# Shaping a minibinder against an ABC transporter ATP-binding protein

The target is the ATP-binding protein of an Actinomycetota ABC transport system, or possibly one domain of it.

Target sequence: MTTPTMTAAARAVDLFKQYGQGDTAVTALDHVNVEFARNAFTAIMGPSGSGKSTLMHTMAGLDSATSGSAFIGDTDMSQLSDKDITALRRDRLGFIFQSFNLVPTLTAAENITLPTDIAGKKVDQAWFDEITTRLGLAQRLSHRPAELSGGQQQRVACARALVSRPEIIFGDEPTGNLDSNSSAEVLDILRTAVDHDEQTVVIVTHDAKAASYADRVVFLADGRLVNELHNPTMESIHAVMAEIEG

Starting binder: SLLAILAENIEEIMANNLAGLTYDPKNLKELQAILKKMRDDAKKAKTDDDEKAVIEDLVDDLEDHIRRVRATGKDPGFADAVQEVTYFIKMLM

Modelled complex:
Amino acid sequence: MTTPTMTAAARAVDLFKQYGQGDTAVTALDHVNVEFARNAFTAIMGPSGSGKSTLMHTMAGLDSATSGSAFIGDTDMSQLSDKDITALRRDRLGFIFQSFNLVPTLTAAENITLPTDIAGKKVDQAWFDEITTRLGLAQRLSHRPAELSGGQQQRVACARALVSRPEIIFGDEPTGNLDSNSSAEVLDILRTAVDHDEQTVVIVTHDAKAASYADRVVFLADGRLVNELHNPTMESIHAVMAEIEG
Amino acid sequence: SLLAILAENIEEIMANNLAGLTYDPKNLKELQAILKKMRDDAKKAKTDDDEKAVIEDLVDDLEDHIRRVRATGKDPGFADAVQEVTYFIKMLM
């Protein structure tokens, strides 16, 4: 077990998640121990059914563990009430979904500020302007999702996550519905947020190209951490995936 | 809030059904009734326009999935859609 450090943005400690009971129970996470470094881009990979999405959803406070602890910074979420987990998600986390989750009757600008508006908070307009310009959305802010490409829609979702300045952004297959050029644009946005804004990003992906943007890849199989790579390439990622699936 | 009530009701129904990995027509009817009530409550409430727009979009999406299950007996994306709606609501709260 890795000793917790002051630099970890998030960590799982003996994290266990089981669905169902008795003979039909499914263990999605089998006592996982992993840390996610601050100011870094980490990818979680593994075959279908490996537990990678369950790990992310549990770390993001979207699902509860059966036992063990998920930490954001120094905060042990297993010790929080539902109200306190809700506040943690609102104030400290960002999330990018595979299915963009844009409200079709709202403009891009309204979608980007939606979490802030619902929370009754003011948007930092200078930061909003910087983020939307950087993401190539400045001329699209009055458009509704039907008027945007899938890549533009996902960049709107990225802006929505970035605009609140969260401590950590989780992405669940954030490029899974995109073509290769649009995927590269979204991954470059996340890479830039880490490199230039000191952001922390954790994604789940099955795609070696997407994972190659990360500083580190952690590999899951059958609900267990089975390998990791630092400074990955597509070649090194493919080699590890072949070993896991072989 | 209306979003929180929707999320809790959906999670309760899904916990009672997805553990068995089958969809009971009674539970689909219960979900449909909850969605209808949420739409009606959003129309009557003095809720923020953004919250109304979110509620209408989420209800429409889930109702489309229910219609597909009722028309064809299957919707392979239904459980995933319900989960994603629940998680999206949680991120907005």
């Amino acid at each position: 077990m890795t000793t917790p450090t002051m630099t970890a943005a998030a960590r799982a400690v003996d994290l266990f998640k089981q669905y169902g009971q008795g003979d039909t129970a499914v263990t999605a996470l089998d006592h996982v121990n992993v840390e996610f470094a601050r100011n870094a881009f980490t990818a979680i990979m593994g075959p279908s059914g490996s537990g990678k999405s369950t790990l992310m959803h549990t770390m993001a406070g979207l699902d509860s563990a059966t036992s063990g602890s998920a930490f954001i910074g120094d905060t042990d979420m297993s010790q929080l009430s539902d109200k306190d987990i809700t506040a943690l998600r609102r104030d400290r986390l960002g999330f990018i979904f595979q299915s963009f989750n844009l409200v079709p009757t709202l403009t891009a600008a309204e979608n980007i500020t939606l979490p802030t508006d619902i929370a009754g908070k003011k948007v930092d307009q200078a930061w909003f302007d910087e983020i939307t310009t950087r993401l190539g959305l400045a001329q699209r802010l009055s458009h509704r999702p039907a008027e945007l490409s899938g890549g533009q829609q996902q960049r709107v979702a990225c802006a929505r996550a970035l605009v609140s300045r969260p401590e950590i952004i989780f992405g669940d297959e954030p490029t899974g519905n995109l073509d290769s050029n649009s995927s590269a644009e979204v991954l470059d946005i996340l890479r830039t947020a880490v490199d230039h804004d000191e952001q922390t990003v954790v994604i789940v992906t099955h795609d070696a190209k997407a994972a190659s943007y990360a500083d580190r890849v952690v590999f899951l199989a059958d609900g267990r951490l089975v390998n990791e790579l630092h400074n990955p390439t597509m070649e090194s990622i493919h080699a590890v995936m072949a070993e896991i699936e072989g | 809030s209306l979003l929180a009530i929707l999320a809790e009701n959906i999670e309760e129904i899904m916990a009672n059904n997805l553990a068995g990995l089958t969809y009971d027509p009674k539970n689909l009817k219960e979900l449909q009734a909850i969605l209808k009530k949420m739409r009606d409550d959003a129309k009557k409430a003095k809720t923020d326009d953004d919250e109304k727009a979110v509620i209408e979009d989420l209800v429409d999406d889930l109702e489309d999935h229910i219609r597909r299950v009722r028309a064809t007996g299957k919707d392979p994306g239904f459980a995933d859609a319900v989960q994603e709606v629940t998680y999206f609501i949680k991120m907005l709260m």

All structures and binding effects here are computed predictions that have not been tested experimentally.

## Binder helices 3 and 4

Problem 1. What does D50E/Y87F do to the starting binder?

Solution. It is predicted to bind more tightly and becomes the baseline. In helix 3, the longer E50 keeps target L114 and reaches L106, though it remains near the like-charged D117. In helix 4, F87 meets target H57, L62 and F97 as tyrosine did, suggesting the hydroxyl is dispensable. Either substitution could be responsible.

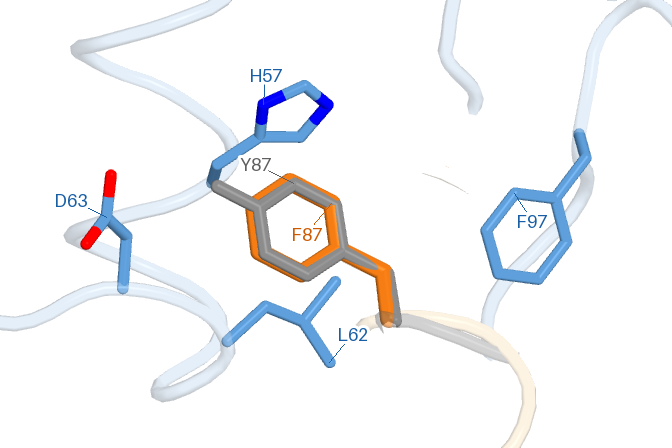
Y87F beside target H57, L62 and F97, with the old side chain gray, the new one orange and target residues blue. Throughout, dashed lines are the polar contacts of just the one model drawn; only those that persist from model to model count as bonds in the text.

Problem 2. How does adding E51Q/K90Y/M91V affect binding?

Solution. Predicted binding is much tighter, and this design becomes the baseline. Y90 keeps target L62 and R89 but gives up lysine's hydrogen bonds, V91 keeps target F95 and F97, and Q51 has no lasting contact. The binder also shifts: E50 leaves target D117 and L114, while N9 in helix 1 gains target V103, P104 and a backbone hydrogen bond to T105. This repositioning may matter more than any single side chain.

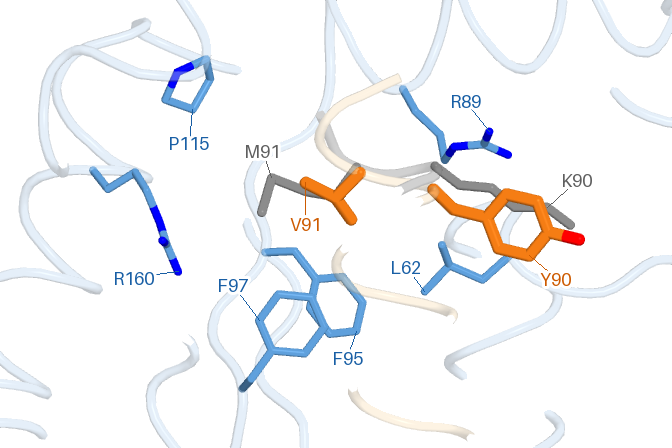
M91V and K90Y with target L62, R89, F95 and F97.

Problem 3. What follows from V91M/M93Q?

Solution. The variant is predicted to bind about as tightly, so the baseline stays. M91 keeps target F95 and F97 and adds R160, so this hydrophobic patch seems to accept either size. Binder loop residue 93 only grazes target T86 and its neighbors in both forms.

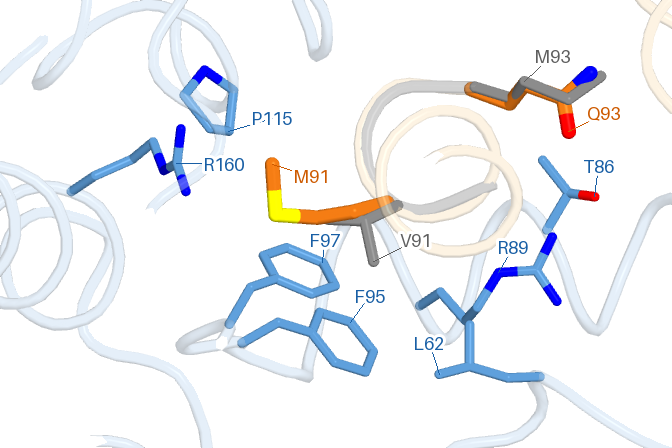
V91M and M93Q near target T86, R89, F95 and F97.

## The target's F97–T105 loop and its surroundings

Problem 4. How does N17S/L92F compare with the baseline?

Solution. It is predicted to bind more weakly. In helix 1, N17 hydrogen-bonds to target S99 and N101, whereas the shorter serine only brushes S99. F92 adds target P115 and R160 to leucine's L114 and I118. The lost bonds may outweigh the extra contact, or the ring may fit poorly.

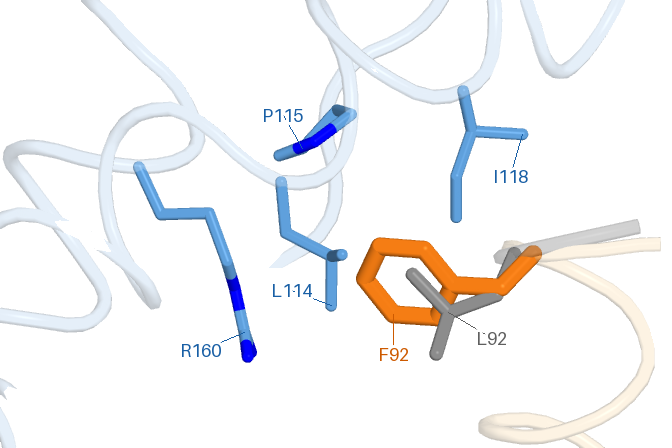
L92F with target L114, P115, I118 and R160.

Problem 5. What is the effect of I13L/F87V?

Solution. Weaker binding is predicted. L13 in helix 1 keeps target P104 and adds N101. V87 trades target H57 for F97, which binder V91 loses. Valine may cover this surface less well than a ring, though I13L could also contribute.

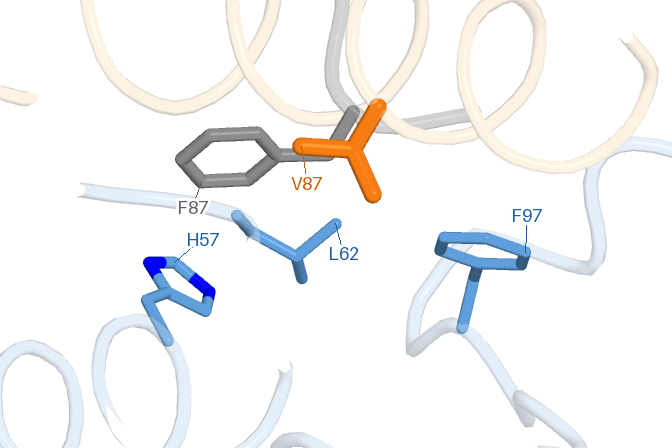
F87V with target H57, L62 and F97.

Problem 6. Where does I5R/E8D/E84K leave the design?

Solution. This trial is predicted to bind more weakly. E84 in helix 4 lies against target F97 and hydrogen-bonds to N101 and to both the side chain and backbone of S99. Lysine, whose side chain cannot accept hydrogen bonds, makes a bond to target Q98 instead. In helix 1, R5 loses target V103 and D8 loses T105, so all three substitutions are suspects.

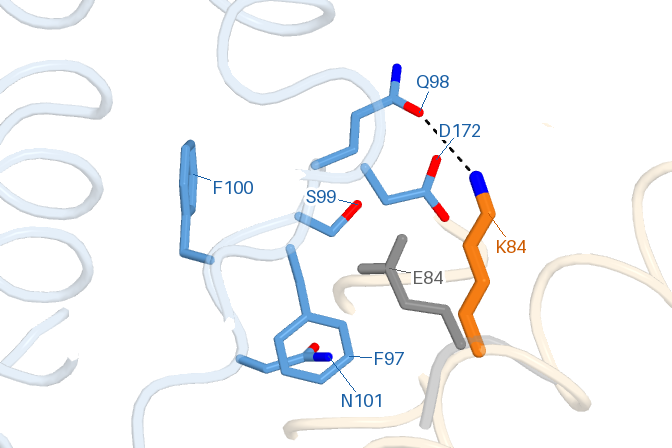
E84K with target Q98, S99 and N101.

Problem 7. What happens with I13L/E84L?

Solution. Predicted binding weakens. L13 again adds target N101, while the nonpolar L84 cannot form glutamate's hydrogen bonds and only skims target F97, N101 and D172. That loss is a plausible cause, but I13L is shared with trial 5 and cannot be cleared.

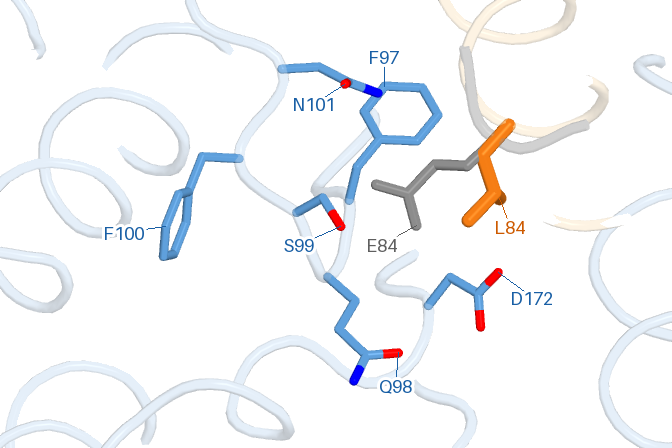
E84L with target F97, S99, N101 and D172.

Problem 8. How does helix 1 respond to E8K/I13V/N17D?

Solution. The binder is predicted to bind much more weakly, and it has no reliable placement from which to read new contacts. The original residues met target T105, P104 and S99/N101, respectively. Reversing a charge, shortening a hydrophobic side chain and removing an amide donor could each disturb that row.

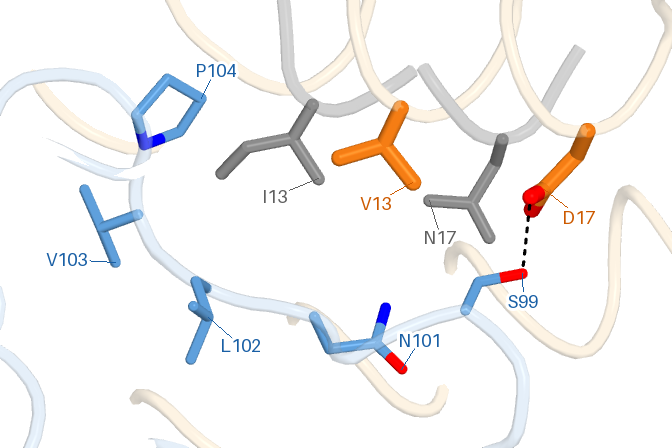
I13V and N17D near target S99, N101 and P104.

Problem 9. What do the aromatic substitutions I13Y/N17Y/E84W bring?

Solution. The prediction is much weaker binding. Y13 spreads across target N101–P104 and bonds to the backbone, Y17 keeps a bond to N101, and W84 meets H57, F97 and D172. However, positions 17 and 84 both lose their bonds to target S99, and binder F88 loses target V103. Broader contact apparently cannot replace the original polar fit.

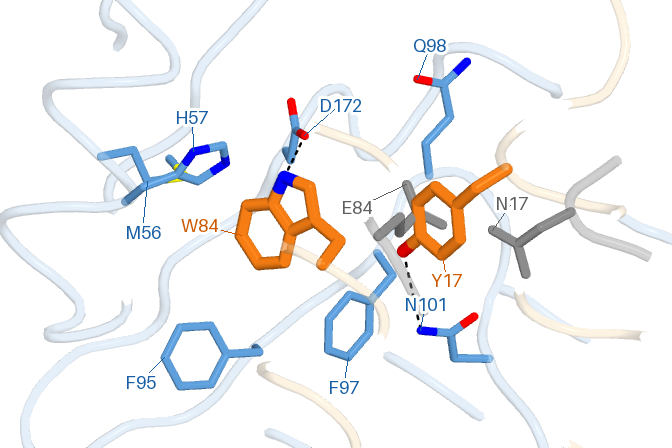
E84W and N17Y with target H57, F97, N101 and D172.

## Around target P104 and I118

Problem 10. What difference does E12A/L92V make?

Solution. Little change in binding is predicted, and the baseline stays. The smaller A12 retreats from target P104, and V92 from L114 and I118. Those contacts may contribute little, or a new bond from binder N16 to the target S99 backbone may compensate.

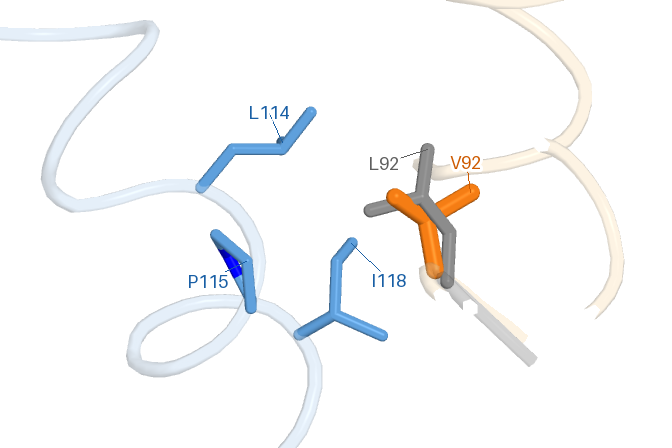
L92V with target L114, P115 and I118.

Problem 11. How does L2V/E8Q fare?

Solution. Predicted binding is essentially unchanged. In helix 1, V2 still meets target I118 and Q8 still meets T105. Position 8 therefore seems not to need a negative charge.

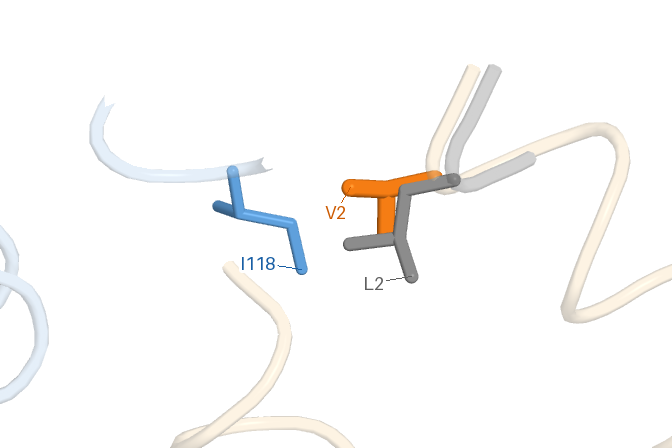
L2V beside target I118.

Problem 12. What results from N9Q/F88Y/L92R?

Solution. The variant is predicted to bind far more weakly, with no trustworthy binding geometry. In the baseline, N9 bonds to target T105, F88 lies against target F97, N101 and V103, and L92 against L114 and I118. A hydroxyl or a charge may be costly in these largely hydrophobic surroundings, but the trial cannot separate the substitutions.

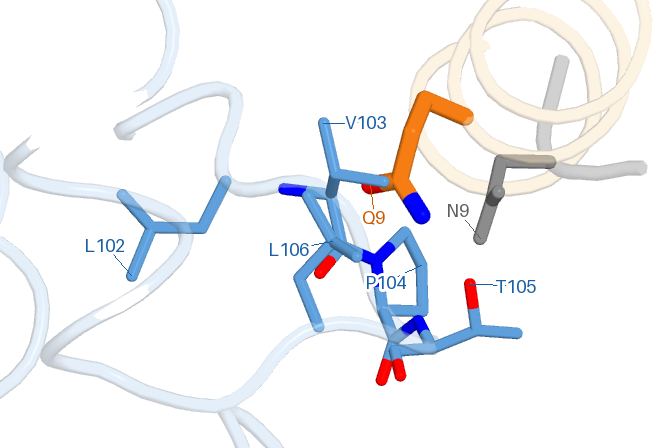
N9Q beside target V103, P104 and T105, with the variant superimposed on the baseline.

Problem 13. What about N9Q/E12Q?

Solution. This pair is predicted to bind about as tightly as the baseline. Q9 keeps target V103, P104 and T105 without asparagine's hydrogen bonds, and Q12 keeps P104. Those bonds appear dispensable, which points toward F88Y or L92R as the trouble in trial 12.

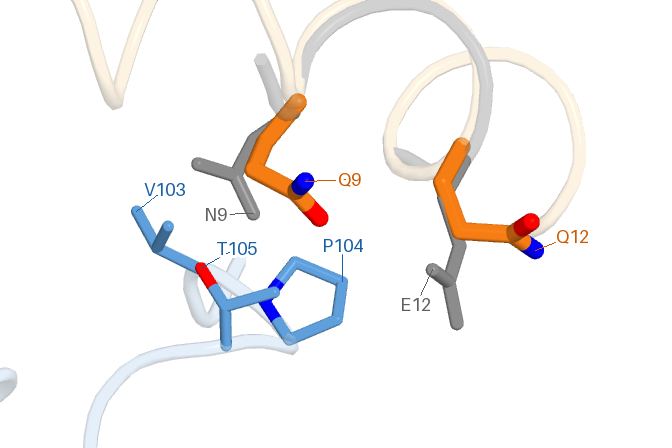
N9Q and E12Q with target V103, P104 and T105.

## Both sides of binder helix 4

Problem 14. How does N27R/Q51E/Y90K change things?

Solution. Predicted binding holds level, and the baseline stays. Positions 27 and 51, in helices 2 and 3, make no persistent target contact. K90 exchanges tyrosine's packing against target L62 for a bond to its backbone, and also bonds to target R89. With trial 3, this shows that each trial 2 substitution can be reversed in some combination without a clear predicted cost, leaving that gain unassigned.

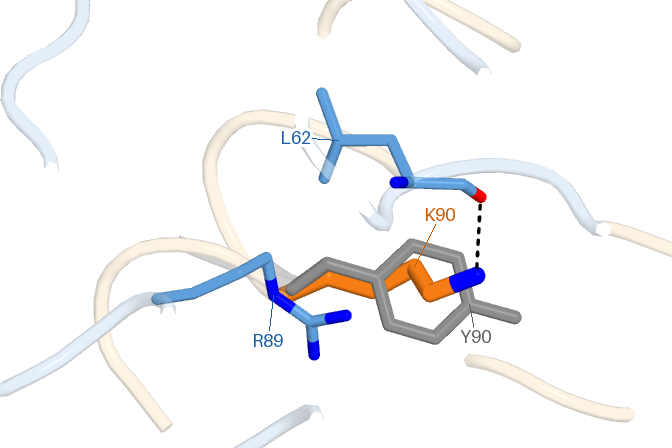
Y90K with target L62 and R89.

Problem 15. What does I5T/F88L/M93K do?

Solution. It is predicted to bind more weakly. T5 only grazes target V103, and L88 keeps F97 and N101 but loses V103, while K93 remains peripheral. Uncovering V103 from both helices may matter, although F88 also loses that contact in trials 13 and 14 without evident penalty.

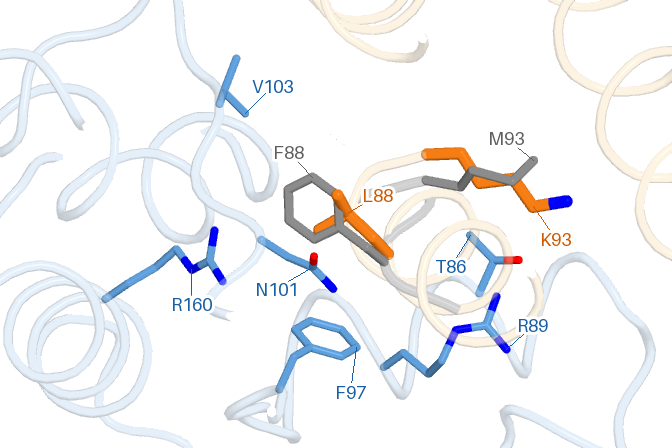
F88L and M93K with target T86, R89, F97, N101 and V103.

Problem 16. What is the outcome of E8F/E84N?

Solution. Far weaker binding is predicted, with the binder in a different orientation. F8 loses target T105. The shorter N84 still bonds to target N101 but loses S99 and F97. Every tested replacement of E84 forfeits the S99 bonds, suggesting they matter, though none is tested alone.

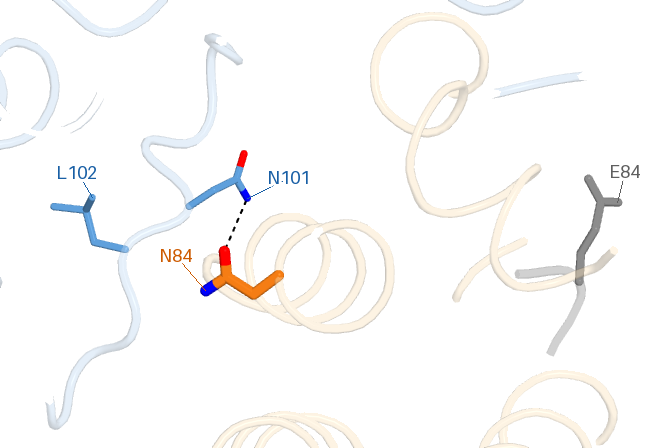
E84N near target N101 and L102, with the two designs superimposed.

Problem 17. How does V85I/Y90F compare?

Solution. No clear change in binding is predicted. I85 just reaches target N101, which valine does not steadily touch. F90 meets target L62 and R89 as tyrosine does, so the hydroxyl seems unnecessary.

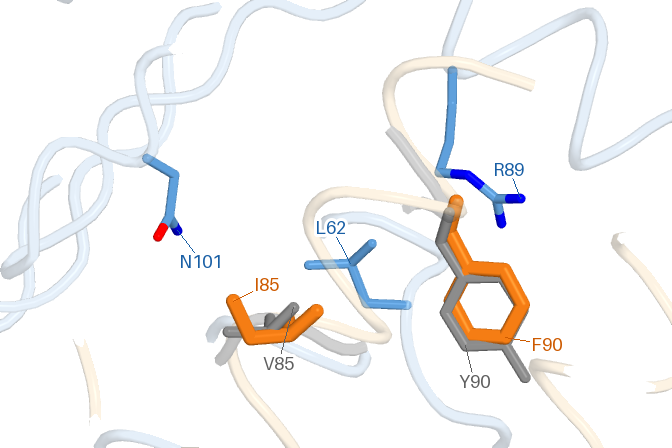
Y90F and V85I with target L62, R89 and N101.

## What the target wants

The best design comes from trial 2 and carries D50E/E51Q/Y87F/K90Y/M91V. It is predicted to bind much more tightly than the start, with a confidently modeled interface.

Final binder: SLLAILAENIEEIMANNLAGLTYDPKNLKELQAILKKMRDDAKKAKTDDEQKAVIEDLVDDLEDHIRRVRATGKDPGFADAVQEVTFFIYVLM

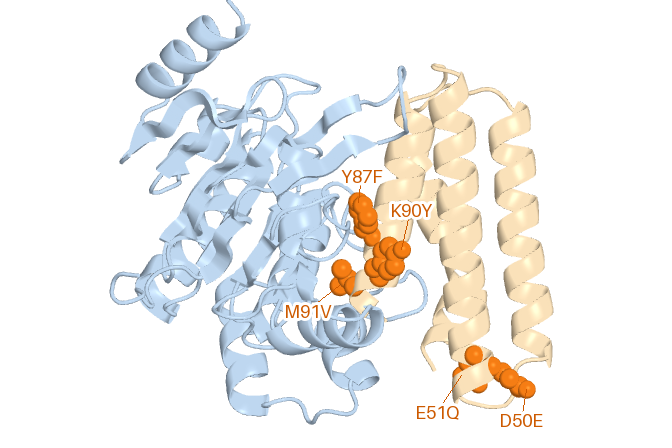
The final complex, with the target pale blue, the binder pale orange and side chains that differ from the start as orange spheres.

The predictions favor binder helices 1 and 4 meeting at the target's F97–T105 loop, with E84 and N17 hydrogen-bonding to target S99 and N101. Around this polar center they favor phenylalanine at binder position 87 for target H57 and L62, and at 88 for target F97 and V103. They also favor isoleucine at binder positions 5 and 13 for target V103 and P104, valine or methionine at 91 for target F95 and F97, and leucine or valine at 92 near target L114 and I118.

Binder positions 2, 9, 12 and 90 tolerate the alternatives tried, and position 8 accepts glutamine. The predictions argue against replacing E84 or N17, shrinking the rings at 87 and 88, adding polarity at 88 or 92, and crowding the target loop with large aromatics. Because every trial combines substitutions, these preferences remain inferences.